Engineer: The surface in question is a largely helical face of the bacterial ribonuclease VapC, edged by loops and covered by a nanobody.

Target: MMFLDTSGLLGILDRRQPGHRDAVTLFTAAPKGVTHSGVVFELVALAESRGLLRHAALDFVDGLHTNPSIEVIHIEEQAYREGLDLLRSHDDKAWSLCDAVSFELMRDRHLFEALTTDHHFEQAGFIRLLTP

Starting nanobody: QVQLQESGGGLVQAGGSLRLSCAASRSTGRILEINWYRQPPGMQRELVATIPDDGGTSYADSVKGRFTISRDRARNTVYLQMNSLKPEDTGVYYCNAVVGYGGDLYIAIYWGQGTQVTVSS

Predicted starting complex, target first:
């Protein structure tokens, strides 16, 4: 089981990413994947800021919802508050609120591995599955 | 976007045959390939066979010579013919489609719901 982070999902979406093949292989082989709505928001925003095709990003998200092994969790008040509290207690880290929500979700679900290139996941004590 | 529906799974005795179907809806992008995966009970999903839009088919070593992937373009359907079935072929079989956008620079991956194959000894 693995957590799906924004940089990992971008690595699948965009064939030009250096780790594209590794990301696709890990993603399609995984028996279960977990992500949350904050990651989806971040992915679509990142695609637009980088000038990627909007409909391609939206179709990619639709594809995630067809995968029987992927759960997309909708962030609600408790997860949001826990993320903010985590940031307040780690003011020496450059973690985003999305990262903080991801870390709390991973802890709650006993997930140890993340499909990500982001070293912040290692700082939080998780295994980063992709190389930058 | 594409919707995929698998069919043709079931219970079969070792040595028997099944033909799986993956029916695809009209796609909003270019279907680059259609793949068959299987997930044995309690194990990772594994690639079984690939049929690219413009290339030759490929197979996992464990199924070579026994399984054949083929395509009927008129029906927009991909088949997996499974012969000489073994108990280790038991699992849920999924098809997926890798669809390209923007000159194939971007991809989306769509999955069917899966079909159960059970091979009894």
């Amino acid at each position: 089981m693995m957590f799906l982070d924004t940089s990992g999902l971008l690595g699948i979406l965009d064939r030009r990413q250096p780790g594209h093949r590794d990301a696709v292989t890990l993603f399609t082989a995984a028996p279960k994947g977990v992500t949350h709505s904050g990651v989806v928001f971040e992915l679509v925003a990142l695609a637009e800021s980088r000038g990627l095709l909007r409909h391609a990003a939206l179709d990619f998200v639709d594809g995630l919802h067809t995968n029987p092994s992927i759960e997309v969790i909708h962030i609600e008040e408790q997860a949001y508050r826990e993320g903010l509290d985590l940031l307040r207690s780690h003011d020496d880290k450059a973690w985003s609120l999305c990262d903080a929500v991801s870390f709390e979700l991973m802890r709650d679900r006993h997930l140890f591995e993340a499909l990500t290139t982001d070293h912040h996941f290692e700082q939080a004590g998780f295994i980063r599955l992709l190389t930058p | 976007q594409v919707q995929l529906q698998e069919s043709g799974g079931g219970l079969v005795q070792a040595g028997g045959s099944l033909r799986l179907s993956c029916a695809a809806s009209r796609s909003t992008g270019r279907i680059l390939e259609i793949n068959w995966y299987r997930q044995p009970p309690g194990m990772q999903r594994e690639l079984v066979a690939t049929i690219p839009d413009d290339g030759g088919t490929s197979y996992a070593d464990s199924v070579k010579g026994r399984f054949t992937i083929s395509r009927d373009r008129a029906r927009n359907t991909v088949y997996l013919q499974m012969n000489s079935l073994k108990p280790e072929d038991t699992g849920v079989y999924y098809c997926n489609a890798v669809v390209g956008y923007g000159g194939d620079l971007y991809i989306a991956i769509y999955w069917g719901q899966g079909t159960q194959v059970t091979v009894s000894s």

Analyst: The structures and outcomes here are computed, with no affinity measured. Numbering is sequential along each chain, with no antibody scheme. Each candidate is compared with the incumbent, the best design so far.

Engineer: The binder's Y106, in CDR3, lies against target D14, R16, L52, L53 and A56, hydrogen bonding to R16. Would Y106->A outcompete the starting design?

Analyst: No, it is predicted to lose. Alanine only grazes target L13, L52 and A56, probably leaving the ring's space unfilled.

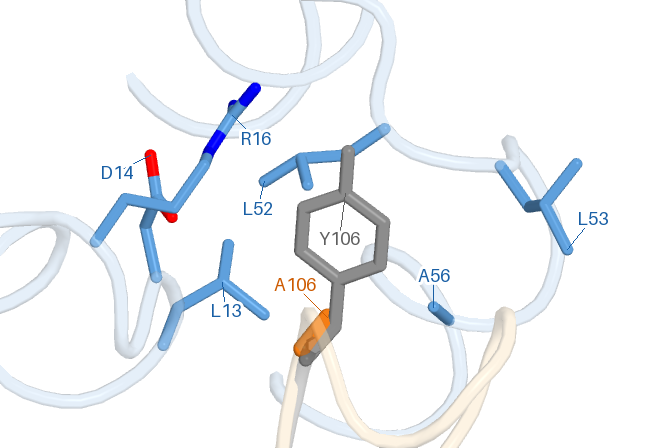
Y106->A near target R16, L52 and L53, with the old side chain gray, the new orange and the target blue. Dashes in these pictures mark polar contacts in a single prediction; some don't hold up in repeat predictions, and the text doesn't count them.

Engineer: Tell me if Y106->D, replacing the same ring, compromises binding.

Analyst: Yes, severely in the prediction, with no reliable pose. A short, charged side chain presumably suits the target's leucines poorly.

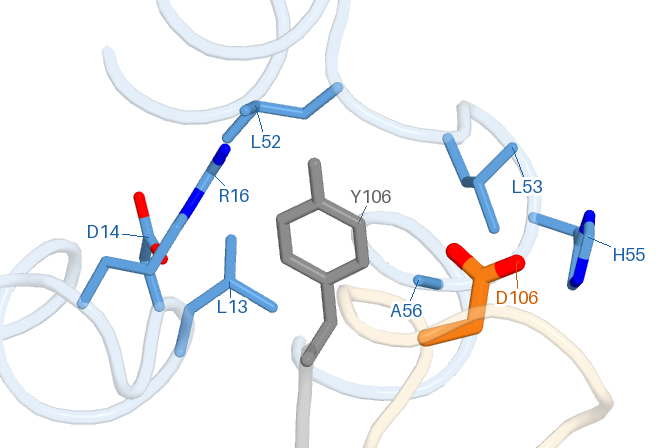
Y106->D overlaid on the earlier pose, near target R16, L52 and L53.

Engineer: Suppose someone swaps in G102->E, where CDR3 just brushes target L53. Is that an upgrade?

Analyst: More of a wash, as modelled. Glutamate rests against L53 without evident benefit, so glycine stays.

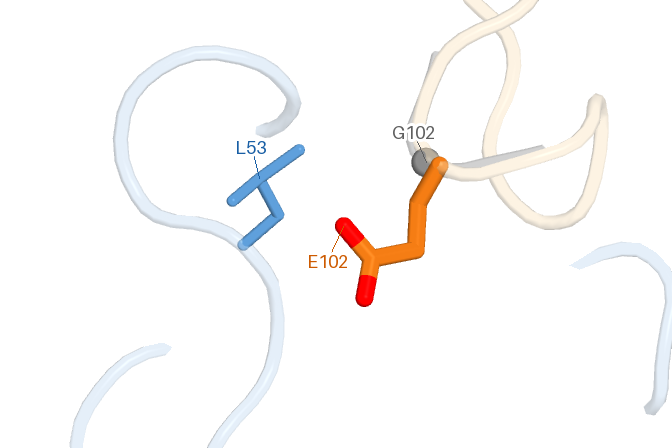
G102->E beside target L53.

Engineer: CDR3's I107 touches target I12, R15 and H20, with a backbone hydrogen bond to L13. Would I107->Q beat the incumbent?

Analyst: Yes, it is predicted to, and it becomes the incumbent. Glutamine keeps the L13 bond and contact with R15 and H20, adding hydrogen bonds to R15 and the I12 backbone. These likely outweigh binder W111 losing touch with target P68.

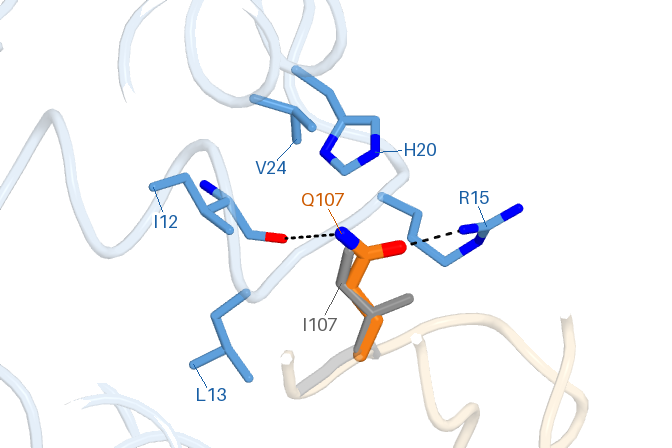
I107->Q among target I12, L13, R15 and H20.

Engineer: CDR1's L32 grazes target R15, while CDR3's Y101 lies against target H55, A56 and D59, hydrogen bonding to D59. Does L32->F/Y101->Q compromise binding?

Analyst: Yes, predicted binding falls sharply and the pose is uncertain. Losing the tyrosine ring may matter, but the substitutions aren't separated.

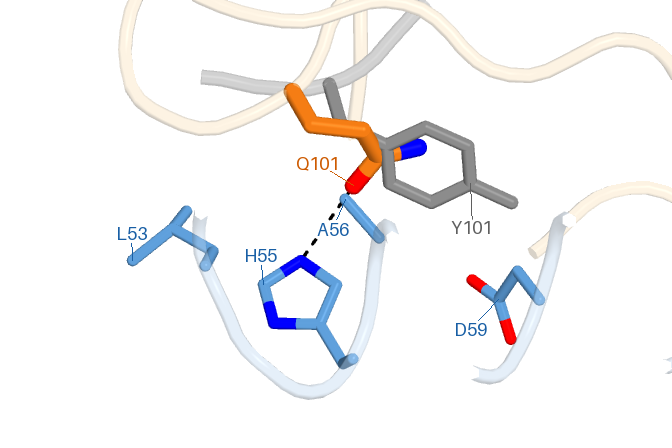
Y101->Q near target H55, A56 and D59.

Engineer: Back at the glycine skimming target L53, would G102->R be an upgrade?

Analyst: No, a large predicted downgrade, without a dependable pose. Since glutamate is tolerated, arginine's positive charge or greater length may be responsible.

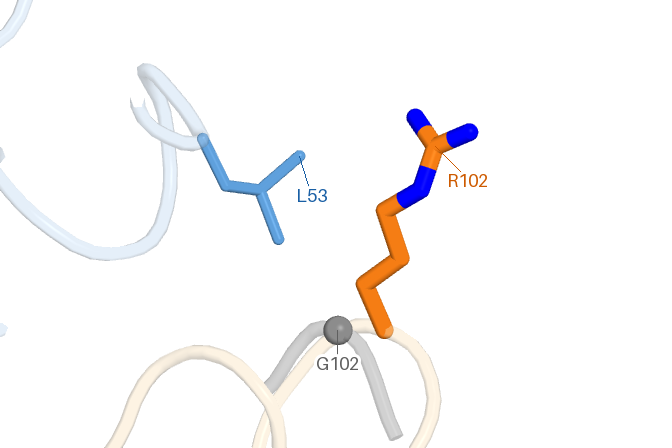
G102->R overlaid on the earlier pose, beside target L53.

Engineer: CDR3's Y110 touches target D62 and G63 and hydrogen bonds to the D59 backbone. Would Y101->F/Y110->R, also changing the tyrosine by target H55, outcompete the incumbent?

Analyst: No, it is expected to lose heavily, and its placement is unresolved. One hydroxyl goes and the other tyrosine becomes a cation, so the cause is ambiguous.

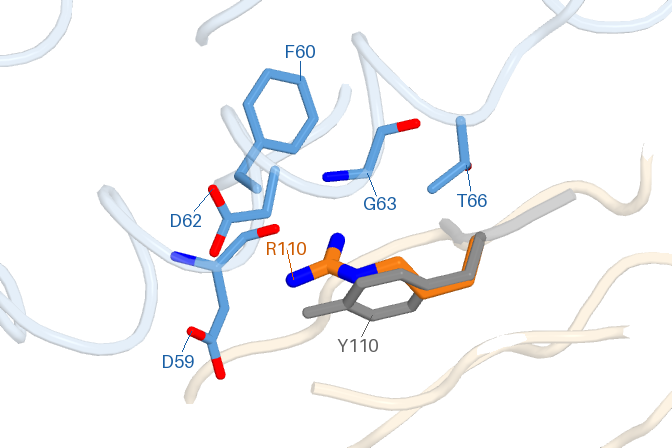
Y110->R overlaid on the earlier pose, near target D59, D62 and G63.

Engineer: CDR1's I31 has no steady target contact. CDR3's L105 touches target R16 and bonds backbone to backbone with R15. Tell me if I31->R/L105->D compromises binding.

Analyst: It doesn't; it strengthens predicted binding, and both substitutions carry forward. D105 keeps leucine's contacts, and R31 still has no steady partner. Binder R30 gains a hydrogen bond to target H55, while binder Q1 and T28 lose theirs to target D59. An acid may suit the neighboring target arginines, but neither substitution can be credited alone.

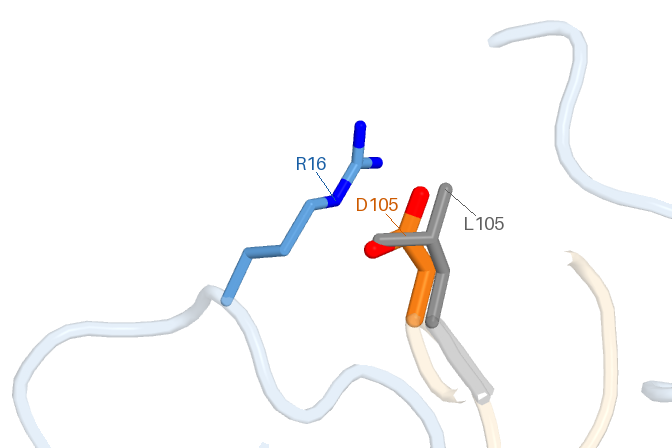
L105->D beside target R16.

Engineer: Suppose someone swaps in Q107->D, where glutamine bonds to target I12, L13 and R15. An upgrade?

Analyst: No, a steep predicted downgrade, with no trustworthy pose. Aspartate is shorter than glutamine and cannot donate a side-chain hydrogen bond. Unlike isoleucine, it may also bury a charge.

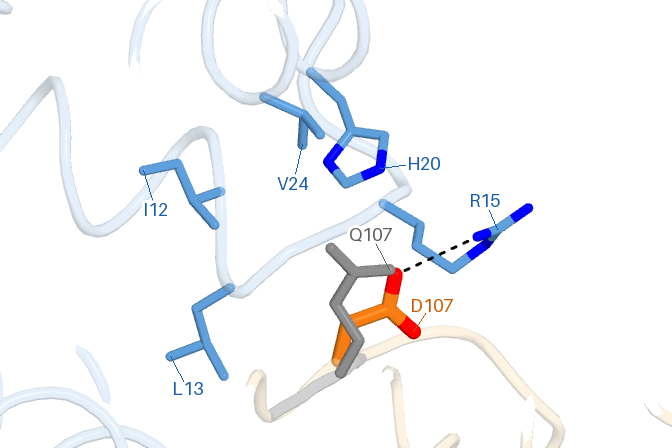
Q107->D among target I12, L13, R15 and H20.

Engineer: CDR3's A108 sits against target D59 and F60, and Y110 against target D62 and G63. Would A108->K/Y110->E outcompete the incumbent?

Analyst: No, it is predicted to trail far behind, with its pose unsettled. Lysine might crowd the site, or glutamate might repel the target's aspartates.

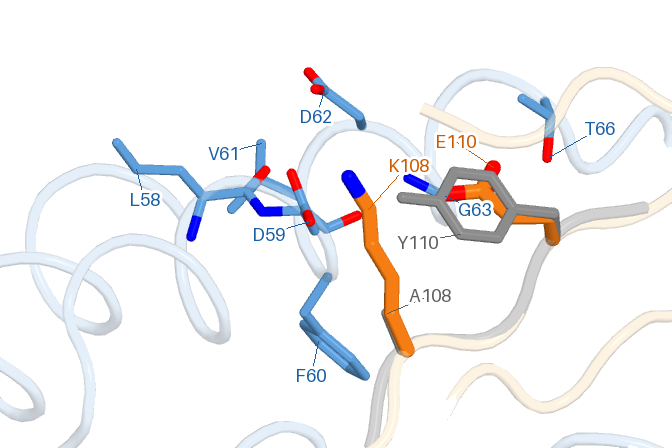
A108->K/Y110->E overlaid on the earlier pose, near target D59, F60 and D62.

Engineer: CDR3's N96 has no steady target contact, whereas Y101 meets target H55, A56 and D59. Does N96->D/Y101->R compromise binding?

Analyst: Yes, badly in the model, which finds no convincing pose. Arginine could in principle pair with D59, but may replace the ring poorly. D96 could also disturb the loop.

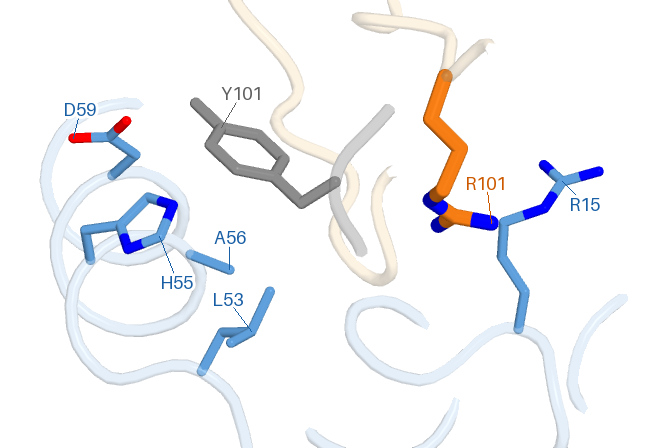
Y101->R overlaid on the earlier pose, near target H55, A56 and D59.

Engineer: Would Y101->S alone, at that same target helix, be an upgrade?

Analyst: No, a major predicted downgrade. Serine leaves the helix and merely grazes target R15. Binder R30 loses its bond to target H55, and binder Y106 loses its R16 bond and D14 contact. The ring appears to steady the surrounding interface.

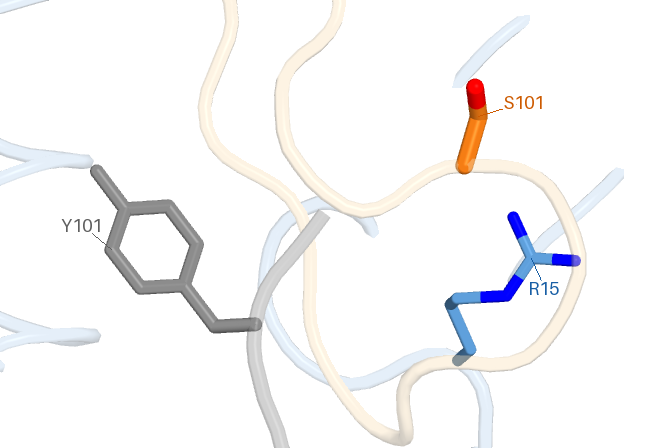
Y101->S near target R15, with the old binder overlaid on the new pose.

Engineer: Would Y110->R by itself, replacing the ring against target D62 and G63, beat the incumbent?

Analyst: No, it is predicted to lose by a wide margin. Arginine only skims target D59, D62, G63 and T66. Binder Q1 and Q44 gain contacts with target D62 and A29 respectively, but binder W111 loses its backbone bond to T66. Ring packing seems more useful here than an opposite charge.

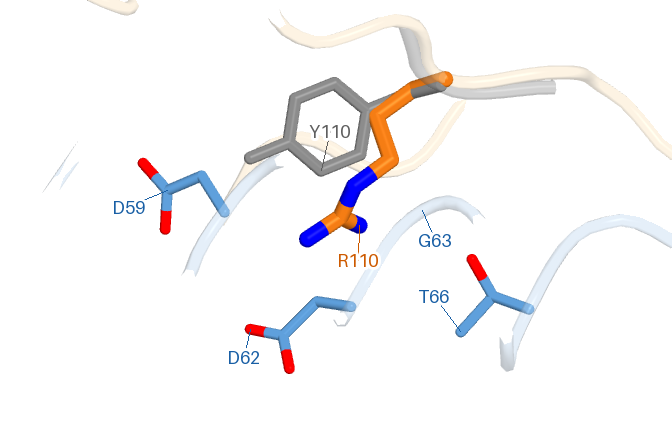
Y110->R near target D59, D62, G63 and T66.

Engineer: Tell me if Y101->W, changing the ring against target H55, A56 and D59, compromises binding.

Analyst: Yes, in the prediction, though less than serine. Tryptophan keeps those contacts and the D59 hydrogen bond, but binder R30 loses its bond to H55. The larger ring may displace it.

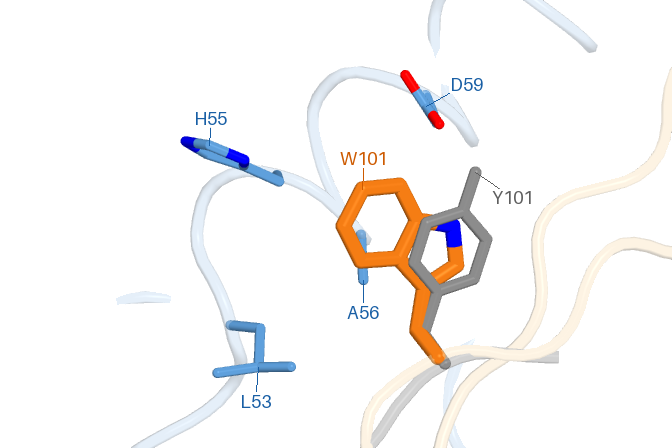
Y101->W near target H55, A56 and D59.

Engineer: Suppose someone swaps in R30->Q/Y106->D, changing the partner of target H55 and the ring by target L52 and L53. An upgrade?

Analyst: No, a severe predicted downgrade, with no credible pose. Y106->D is already damaging alone, so this says little about position 30.

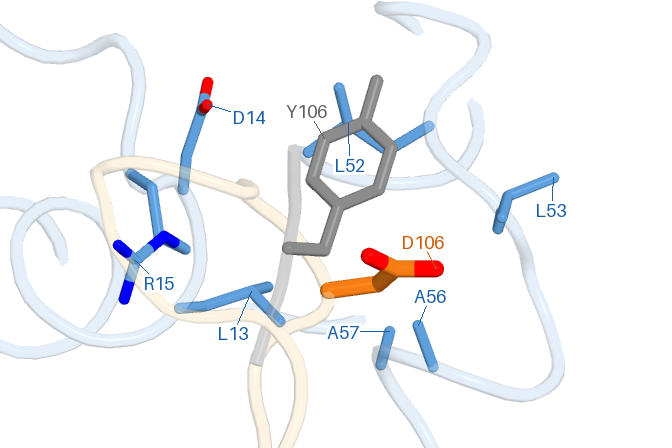
Y106->D overlaid on the earlier pose, near target R15, L52 and L53.

Engineer: Binder D105 touches target R16 and bonds to the R15 backbone, next to that same ring. Would D105->E/Y106->P outcompete the incumbent?

Analyst: No, it is expected to fare far worse, and its pose is doubtful. Proline removes the aromatic ring and restricts the backbone, a plausible cause, though glutamate may contribute.

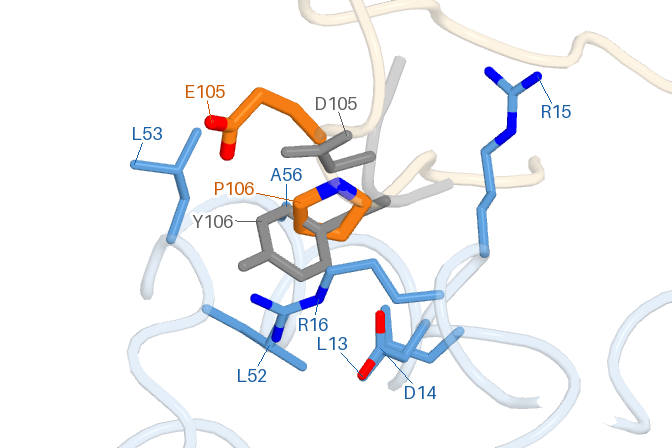
D105->E/Y106->P near target R15, R16, L52 and L53.

Engineer: Binder N96 lacks a steady partner, and D104 hydrogen bonds through its backbone to target R15. Does N96->G/D104->E compromise binding?

Analyst: Yes, predicted binding drops steeply, with no firm pose. The contacts don't explain it, though either substitution might reshape CDR3.

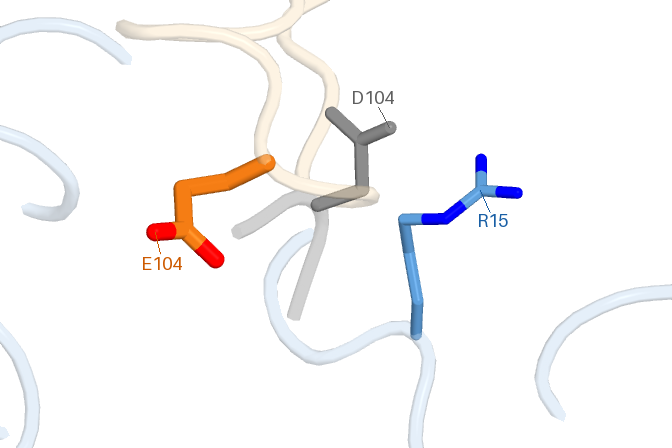
D104->E overlaid on the earlier pose, beside target R15.

Engineer: Suppose someone swaps in Y110->F against target D62 and G63. Is that an upgrade?

Analyst: No, a wash in the prediction, so tyrosine stays. Phenylalanine lies against target D59, D62 and G63, suggesting the hydroxyl is dispensable.

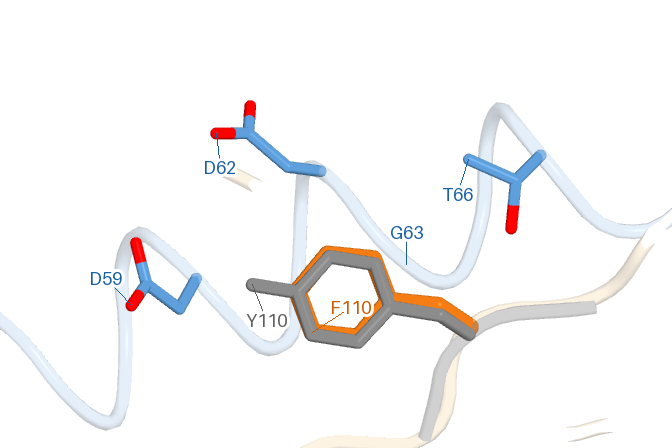
Y110->F near target D59, D62 and G63.

Engineer: Which design comes out best overall?

Analyst: The one carrying I31->R/L105->D/I107->Q. It is predicted to bind far better than the start, with a confidently modelled interface.

Final nanobody: QVQLQESGGGLVQAGGSLRLSCAASRSTGRRLEINWYRQPPGMQRELVATIPDDGGTSYADSVKGRFTISRDRARNTVYLQMNSLKPEDTGVYYCNAVVGYGGDDYQAIYWGQGTQVTVSS

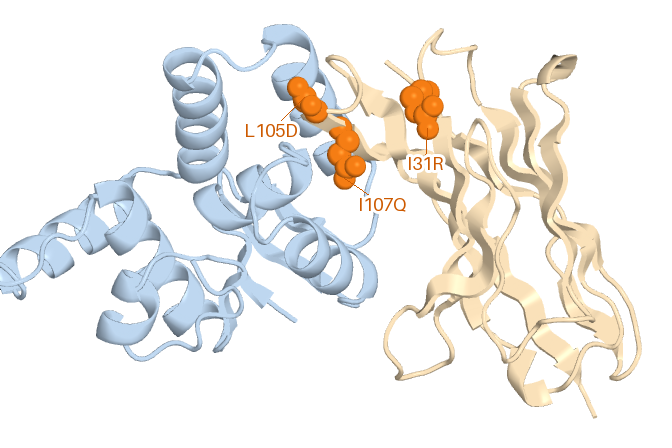
The final complex, with the target pale blue, the binder pale orange and the changed side chains as orange spheres.

Engineer: What does this target want from a binder?

Analyst: The predictions favor an interface led by aromatic rings in CDR3: tyrosine at 101 against target H55, A56 and D59, tyrosine at 106 between target R16 and the leucines, and tyrosine or phenylalanine at 110 over target D62 and G63. At 107 they favor glutamine, a neutral side chain that hydrogen bonds to target R15 and the I12 backbone. Binder R31 and D105 are favored as a pair. Framework contacts, including binder R45 with target A29 and W111 with target T66, complete the modelled interface.

They disfavor shrinking 101 or 106, enlarging 101 to tryptophan, and arginine at 102. They also caution against simple charge matching: aspartate at 106 or 107 and arginine at 110 all fare much worse, despite opposite charges nearby on the target.